# Antibody Fv design against an Alishewanella response regulator

The target is a response regulator receiver domain-containing protein from Alishewanella.

Target sequence: MFNVLFVDDELLLLEAYRRMLRQSPFQCHTLTDSAQVMDFLSQQSVDIVVADQLMPALTGGELLQQLVKKHPAIKRVLISGNLNLVEPAARVAAHSLLEKPCSKAVLLSTLQALMEPA

Starting Fv, with heavy chain (HC) and light chain (LC) each numbered sequentially: VH: EVQLVQSGAEVKKPGASVKVSCKASGYTSDEAAIHWVRQAPGQGLEWIGGIILYNGKTKYRQKFQGRVTMTADTSTSTVYMELSSLRSEDTAVYYCARHELARPTYSDPDEDYVWGQGTLVTVSS VL: DVQVTQSPSSLSASVGDRVTITCRSSQSLEDDYYENIVSWYLHKPGKAPQLLIYETDYRESGVPDRFSGSGSGTDFTLTISSLQPEDFATYYCMQEYGLLFTFGQGTKVEIK

Predicted complex (target, then binder):
């Protein structure tokens, strides 16, 4: 069972991601506040972080850049409504980039690929 | 654990408004939705609308658009449903229901719906 | 607005019977994030509705395993494998799509 943390300030979207991962090998964790992510990671092991780009406190790109330094083993996914507007530093920080809306099939295949051995 | 306590029964005349409260007790968060459902005498359950506590976003059944307003006061853990321009067919028991939405550590698939005790609203001339 | 229709509207049954109630929506509201899902409720006069099944086929904690849900798209089913005396009630399906909920008209299960 792999642990995935979704970070997005839209509660219904977090609920939709949880439902997409039902009966999958992934255990879903969710946070609405990107500022709480580092404290969460100090108490809970996470294999993948999936972050929305546009969030009030800390953008997804900024969060993933912090993860590169503080938790480099965690796989990093950035989701955005418009990937063309994502800055180069944020793109480099992500292992995968996903565009909203993201289908269940695309989400699962992305997560599965990230957990496969090299 | 979480309990929802609704305000008491109301008797109203046609054309008036009613405001029903729904207060959560026990441990609660604002990462939930509150739904309002009514049952008129001899009728089935009817969804009126819902509100997300976190950001106050609302959705109403089209037939209630323009007559219903839902608001939340997170400092008192209370949600309000106001129904205006009352008619005799609005006579019903009104329920609130709480649905937990986001869960920071999701390991329990059980659904967390909690219902209030109901509020009878009677509209008569 | 989506309309949700249950079948049958009422039925008479005996203790021990297998009961099947269907729920059909007028259209599928699936998109990239939201699937059509249905919850099933038991309702007795003077009581708040009791959740039995959520997210189409998940049984709520404390609900006996004789209750099961299934379905997809526009067609959903509640099954009671062996009806018990406490199961005589009115049953509602509720279609969920984001924050939008739609109840069926109900199915009254009466003792034969």
């Amino acid at each position: 069972m792999f642990n995935v943390l979704f970070v997005d300030d839209e509660l219904l979207l977090l609920e939709a991601y949880r439902r997409m991962l039902r009966q999958s090998p992934f255990q879903c964790h969710t946070l609405t506040d990107s500022a709480q992510v580092m404290d969460f990671l100090s108490q809970q092991s996470v294999d993948i972080v999936v972050a929305d780009q546009l969030m009030p406190a800390l953008t997804g790109g900024e969060l993933l850049q912090q993860l590169v330094k503080k938790h480099p083993a965690i796989k990093r996914v950035l989701i955005s409504g418009n990937l063309n507007l994502v800055e180069p530093a944020a793109r480099v920080a992500a292992h995968s980039l996903l565009e909203k809306p993201c289908s269940k099939a695309v989400l699962l295949s992305t997560l599965q690929a990230l957990m496969e051995p090299a | 654990e979480v309990q929802l306590v609704q305000s008491g029964a109301e008797v109203k005349k046609p054309g008036a408004s009613v405001k029903v409260s729904c207060k959560a007790s026990g441990y609660t968060s604002d990462e939930a939705a509150i739904h309002w459902v009514r049952q008129a005498p001899g009728q089935g359950l009817e969804w009126i609308g819902g509100i997300i506590l976190y950001n106050g976003k609302t959705k109403y059944r089209q037939k209630f658009q323009g007559r219903v307003t839902m608001t939340a006061d997170t400092s008192t853990s209370t949600v309000y449903m106001e129904l205006s321009s009352l008619r005799s067919e609005d006579t019903a028991v009104y329920y609130c229901a709480r649905h937990e939405l986001a869960r920071p550590t999701y390991s329990d698939p059980d659904e967390d719906y909690v219902w209030g005790q109901g509020t009878l609203v009677t509209v008569s001339s | 607005d989506v309309q949700v229709t249950q079948s049958p509207s009422s039925l008479s049954a005996s203790v021990g019977d297998r009961v099947t109630i269907t729920c059909r929506s007028s259209q599928s509201l699936e998109d990239d994030y939201y699937e059509n899902i249905v919850s099933w409720y038991l309702h007795k006069p003077g009581k708040a509705p009791q959740l039995l099944i959520y997210e189409t086929d998940y049984r709520e904690s404390g609900v006996p395993d004789r209750f099961s849900g299934s379905g997809s798209g526009t067609d959903f089913t509640l099954t009671i494998s062996s009806l018990q005396p406490e199961d005589f009630a009115t049953y509602y399906c509720m279609q969920e799509y984001g924050l939008l909920f739609t109840f069926g008209q109900g199915t009254k299960v009466e003792i034969k």

All structures and effects described here come from computational prediction and scoring of the interface, not from measurement.

Round 1. The starting design takes two HC changes, I to Y at position 52 and K to R at position 57. HC I52 rests against target L12, and HC K57 has no consistent contact with the target. The variant scores below the starting design and is dropped. HC Y52 still meets target L12 and HC R57 finds no partner, while LC Y33 loses its packing with target Y17 and LC E55 its packing with target R19. The larger ring may nudge the Fv enough to loosen the LC, though its effect cannot be separated from that of the arginine.

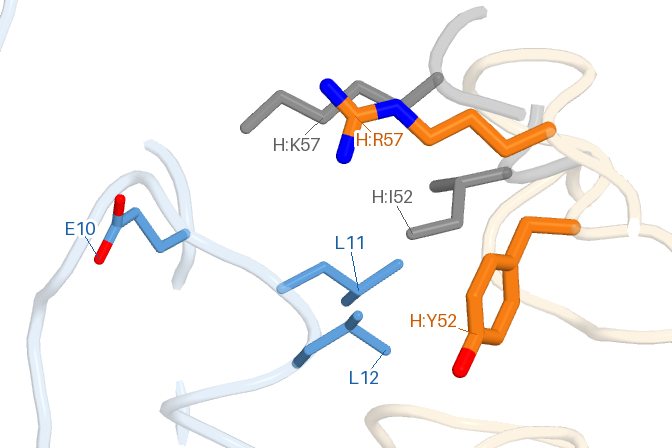
HC I to Y at position 52 and K to R at position 57, with old side chains in gray, new ones in orange, and target E10, L11 and L12 in blue. The close-ups each come from a single predicted structure, whose polar contacts are dashed; the text follows the consensus of the predictions, so the two can differ.

Round 2. The changes are P to N at HC position 104 and G to V at LC position 98. The proline only grazes target H29, T30, L31 and F40, and the glycine just reaches target L12. The score is about the same, so the starting design stays. HC N104 lies against target H29, while LC V98 remains at the fringe of target L12. HC A102 gains backbone hydrogen bonds to target E15 and T30, and LC Y33 reaches target C102, but HC R103 gives up its backbone bond to target T30. CDR-H3 appears to trade one arrangement for another of similar worth.

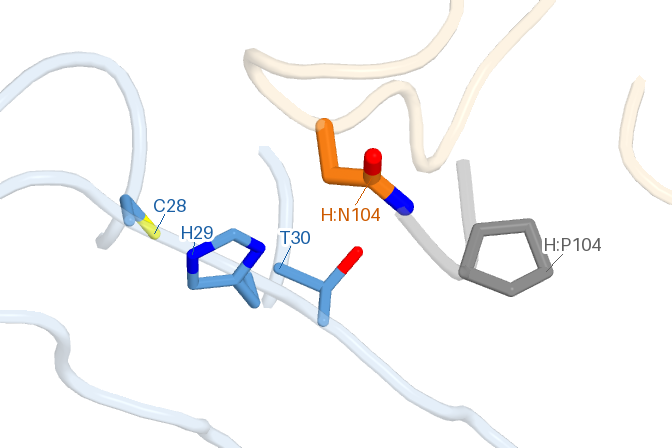
HC P to N at position 104 near target C28, H29 and T30, with the old binder laid onto the new pose.

Round 3. This round pairs Y to W at HC position 54 with E to I at LC position 96. HC Y54 brushes target D9, L11 and T32, and LC E96 forms a salt bridge with target R19. The predicted effect is negative, and neither change is kept. The tryptophan makes fuller contact with the same target residues, but the isoleucine has no stable partner, and the salt bridge between HC R103 and target E15 also disappears. The lost charge pairs probably cost more than the larger ring returns.

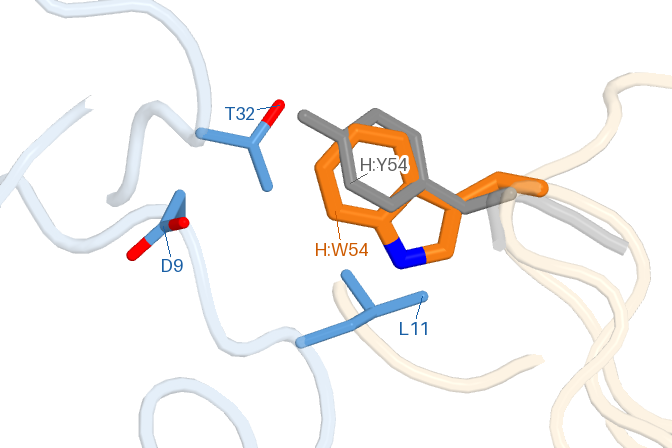
HC Y to W at position 54, with target D9, L11 and T32.

Round 4. Two tyrosines are replaced: Y to L at HC position 54 and Y to F at LC position 34. The first has only glancing contact with target D9, L11 and T32, while the second sits against target L12 and A16. The variant comes out ahead in the prediction and becomes the best design so far. HC L54 settles against target T32, and LC F34 keeps the contact with target A16. Leucine may fit the edge of the site more neatly, and removing a hydroxyl plausibly suits the nonpolar helix surface around target A16. The gain cannot be assigned to either change alone.

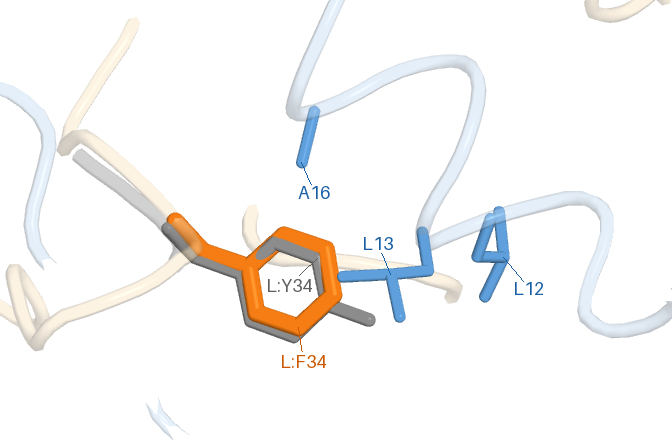
LC Y to F at position 34, with target L12, L13 and A16.

Round 5. The round 4 design receives T to P at HC position 105 and D to E at LC position 32. The threonine, in CDR-H3, has no regular target contact, and the aspartate, in CDR-L1, leans on target P101. The result is about level with the best design so far and is not carried forward. HC P105 now meets target Q27 and H29, and LC E32 stays on target P101. HC E111 also no longer sits near the like charge of target E15. These contacts look favorable and do not explain the flat score.

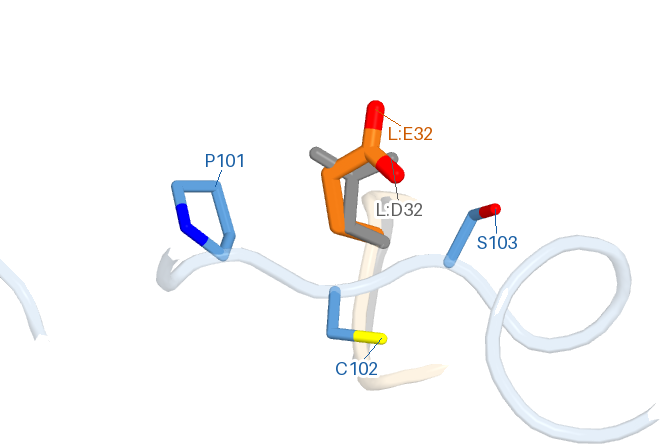
LC D to E at position 32, with target P101, C102 and S103.

Round 6. The changes are D to E at HC position 108 and G to K at LC position 98. HC D108 does not engage the target, and LC G98 only skims target L12. The predicted effect is neutral, and the round 4 design stays. Neither new side chain holds a target contact. Elsewhere, HC L54 gains target L11 and LC Y33 gains target A16, while HC I52 leaves target L12, and target R22 loses a backbone hydrogen bond with LC E55 and its salt bridge with LC D57. These indirect gains and losses may roughly cancel.

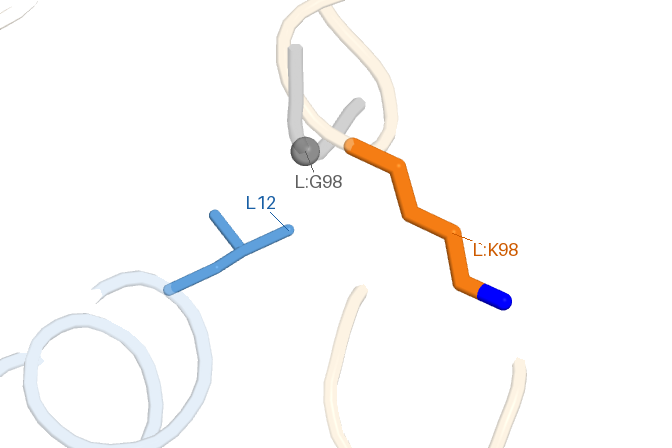
LC G to K at position 98, with target L12.

Round 7. Both changes fall in CDR-H3: L to V at HC position 101 and P to A at HC position 104. The leucine touches target L11, and in this design the proline has no lasting contact. The variant scores about even with the best design so far and is set aside. HC V101 contacts target L11 and E15, and HC A104 lightly touches target H29, T30, L31 and F40. HC R103 is no longer close to the like charge of target R18. A smaller aliphatic residue seems able to cover target L11, with no evident advantage.

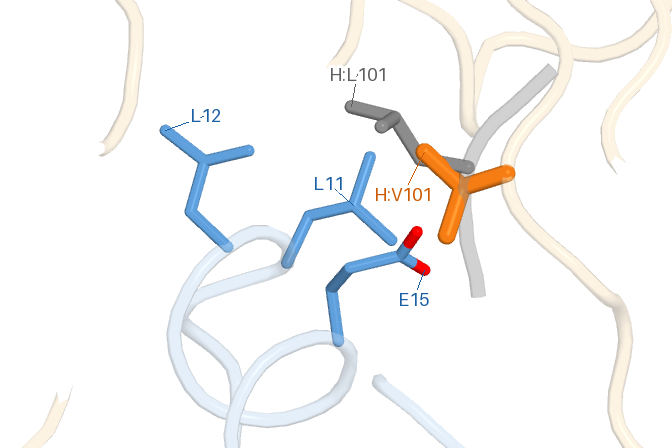
HC L to V at position 101, with target L11, L12 and E15.

Round 8. The HC takes E to N at position 31 and K to E at position 57. HC E31, in CDR-H1, lies along target L11 and hydrogen bonds to target T32, while HC K57 just reaches target E10. The prediction shows no clear difference, so the round 4 design stays. HC N31 keeps the packing but not the hydrogen bond, and HC E57 makes no firm contact. HC T105 picks up target H29, HC Y106 loses target Q27, and HC R103 and E111 no longer approach like charges on the target. The bond to target T32 may be worth little, or its loss may be offset by reduced repulsion.

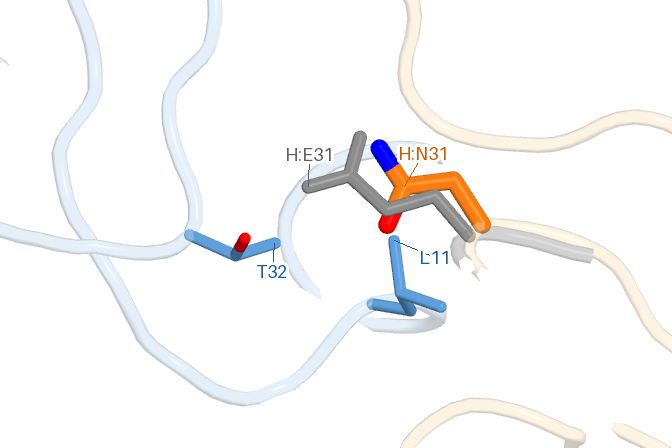
HC E to N at position 31, with target L11 and T32.

Round 9. The HC changes are E to D at position 31 and T to P at position 105. The glutamate contacts target L11 and hydrogen bonds to target T32, and the threonine has no consistent partner. Together the changes are predicted to stabilize the complex, and this variant becomes the best design so far. HC D31 retains only target L11, while HC P105 lies across target strand residues Q27, C28 and H29. HC A102 adds packing with target T30, and HC E111 is no longer near target E15. Proline restricts the backbone and may hold CDR-H3 against the strand. It brings no net gain in round 5, however, so either HC D31 contributes here or LC E32 offsets a benefit there.

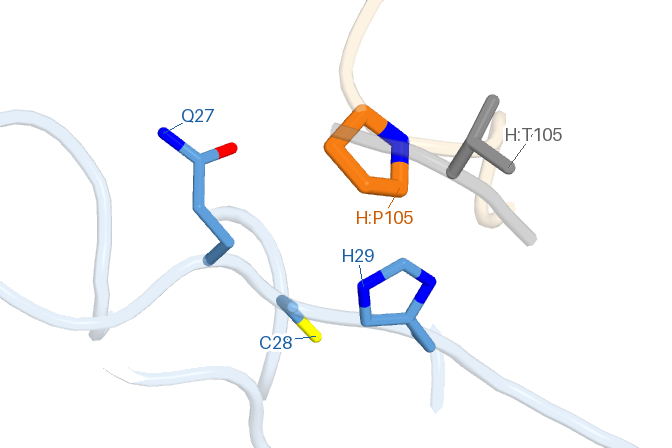
HC T to P at position 105 near target Q27, C28 and H29, with the old binder laid onto the new pose.

Round 10. The round 9 design receives K to E at HC position 57 and Y to E at LC position 33. The lysine has no stable contact, while the tyrosine nestles among target L13, M20 and P101 and hydrogen bonds to the backbone of target C102. This variant is inferior by the score and is dropped. LC E33 still reaches target L13 and P101 but loses M20 and the hydrogen bond. HC E57 stays unengaged, and HC A102 loses its packing with target T30. Since the same HC change is part of the neutral round 8, the likelier cause is placing a charge where an aromatic ring covered a largely nonpolar patch.

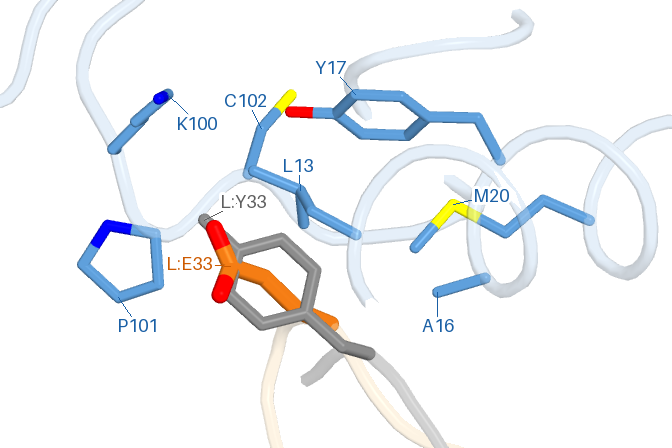
LC Y to E at position 33, with target L13, A16, Y17, M20, K100, P101 and C102.

Round 11. The changes are P to S at HC position 105 and D to S at LC position 57. The proline covers target Q27, C28 and H29, and the aspartate, in CDR-L2, forms a salt bridge with target R22. The variant scores far below the best design so far and is not kept. HC S105 only brushes target H29 and F40, and LC S57 loses the salt bridge. HC A102 loses target L14 and its backbone bonds to target E15 and T30. New contacts from HC D31, L54 and P104 to target T32, L11 and F40, respectively, apparently do not compensate. The large drop may reflect loosening CDR-H3 and removing a charge pair at once.

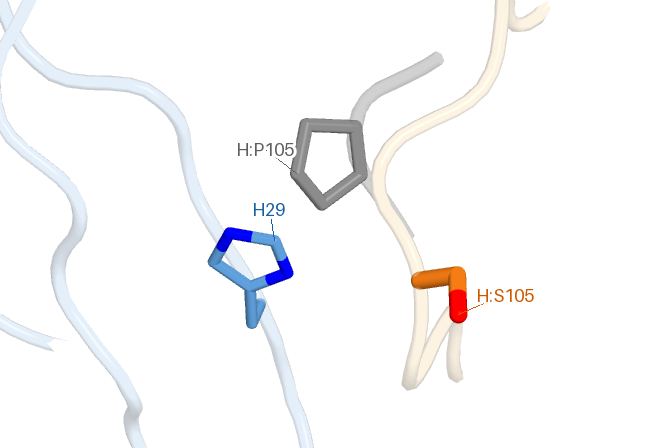
HC P to S at position 105 near target H29, with the old binder laid onto the new pose.

Round 12. The HC takes I to V at position 34 and P to S at position 105. The isoleucine makes no regular target contact, and the proline rests on target Q27, C28 and H29. The pair comes out behind in the prediction, leaving the round 9 design in place. HC V34 is also unengaged, and HC S105 merely skims target H29 and F40. HC R103 and P104 gain backbone hydrogen bonds with target T30 and H29, respectively, but HC A102 loses its hold on target L14 and T30. The serine is the likelier cause, since the contacts shift around it, though an indirect effect of the valine is possible.

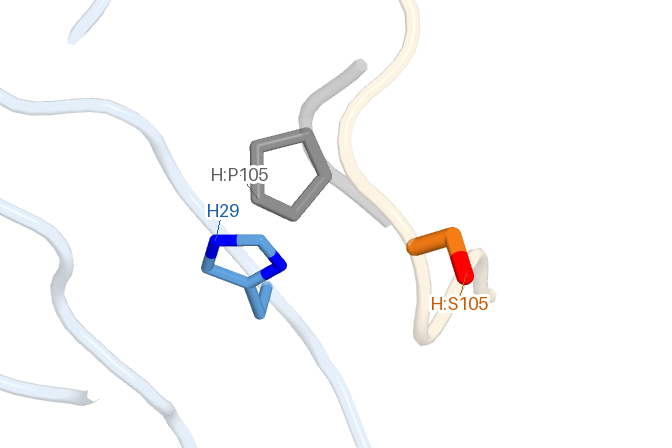
HC P to S at position 105 and target H29, with the old binder superimposed on the new pose.

Round 13. This round combines I to L at HC position 52 with P to S at HC position 105. The isoleucine touches target L12, and the proline spans target Q27 to H29. The changes are predicted to destabilize the complex and are discarded. HC L52 keeps target L12, whereas HC S105 hardly reaches target H29. HC L101 loses target L12, and HC A102 loses target L14 and its backbone bond to target E15. HC D31 gains a hydrogen bond to target T32, but HC E111 comes near the like charge of target E15. As in rounds 11 and 12, serine accompanies lost contacts at HC A102, suggesting that proline helps position that part of the loop.

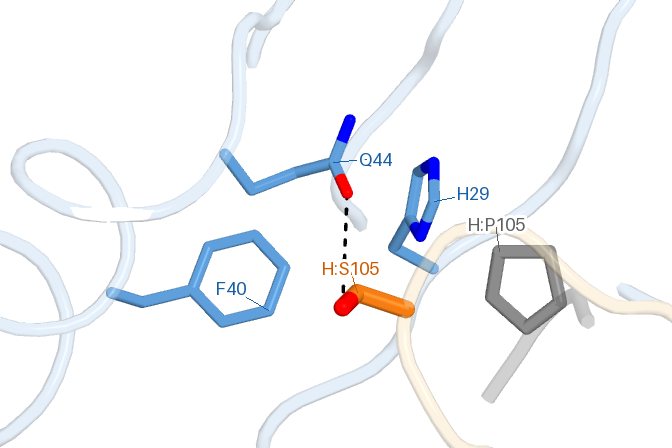
HC P to S at position 105 near target H29, F40 and Q44, with the old binder laid onto the new pose.

Round 14. The HC changes are I to L at position 52 and Y to K at position 106. HC I52 sits against target L12, and HC Y106 has no lasting contact in this design. The score is essentially unchanged, and the round 9 design stays. HC L52 preserves the contact with target L12, and HC K106 finds no partner. Leucine therefore seems tolerated at HC position 52, which points to the serine as the source of the loss in round 13.

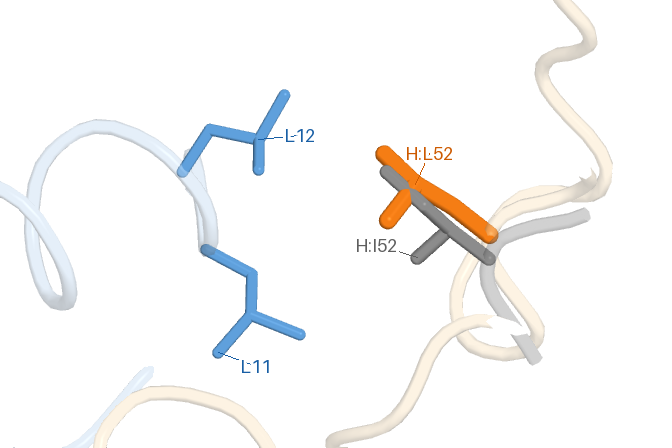
HC I to L at position 52, with target L11 and L12.

Round 15. The changes are A to F at HC position 102 and E to Q at LC position 35. The alanine fits against target L14 and T30 and makes backbone hydrogen bonds to target E15 and T30, while the glutamate grazes target K104. The predicted effect is strongly negative, and the variant is dropped. HC F102 contacts target L11, T30 and T32, without L14 or the backbone bonds, and LC Q35 has no firm contact. HC L54 gains target L11, but HC L101 loses target E15 and HC P105 loses target Q27 and C28. The ring is probably too bulky for the alanine's niche and displaces the loop, although the LC change may contribute.

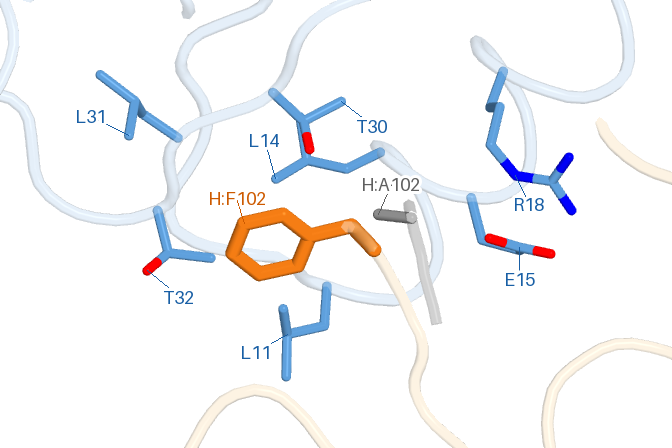
HC A to F at position 102, with target L11, L14, E15, R18, T30, L31 and T32.

The best design overall is the one from round 9. It carries E to D at position 31, Y to L at position 54 and T to P at position 105 in the HC, and Y to F at position 34 in the LC. It scores far above the starting design, and its interface is predicted with moderate confidence.

Final sequence: VH: EVQLVQSGAEVKKPGASVKVSCKASGYTSDDAAIHWVRQAPGQGLEWIGGIILLNGKTKYRQKFQGRVTMTADTSTSTVYMELSSLRSEDTAVYYCARHELARPPYSDPDEDYVWGQGTLVTVSS VL: DVQVTQSPSSLSASVGDRVTITCRSSQSLEDDYFENIVSWYLHKPGKAPQLLIYETDYRESGVPDRFSGSGSGTDFTLTISSLQPEDFATYYCMQEYGLLFTFGQGTKVEIK

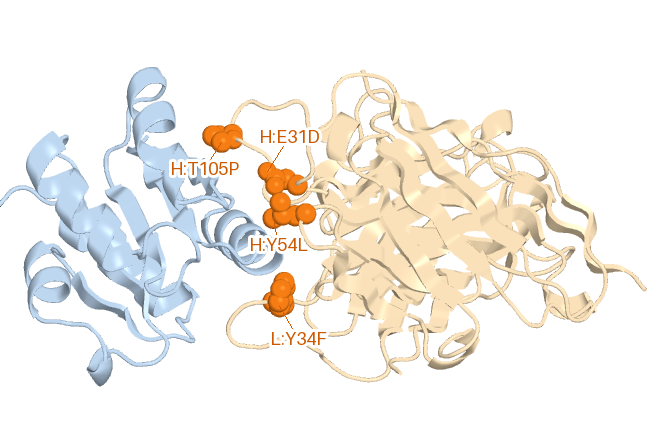
The whole final complex, with the target in pale blue, the binder in pale orange, and side chains that differ from the start as orange spheres.

Against this target, the predictions favor a CDR-H3 that lies close to the strand from target Q27 to T30, with a small alanine at HC position 102 and a rigid proline at HC position 105. They also favor nonpolar cover for target L11, L12 and A16: isoleucine or leucine at HC position 52, leucine or valine at HC position 101, and phenylalanine at LC position 34. Beside these, the best-scoring design places HC D31 against target L11 and HC L54 against target T32. On the LC, the favored arrangement keeps a tyrosine at position 33 among target L13, M20 and P101, and acidic residues at positions 55, 57 and 96 facing the target's cluster of R18, R19 and R22.

Because the changes come in pairs, each single-position preference is an inference. With that limit, the predictions argue against large rings at HC positions 52 and 102, serine at HC position 105, an acidic residue at LC position 33, and removing the acids that pair with target R19 and R22.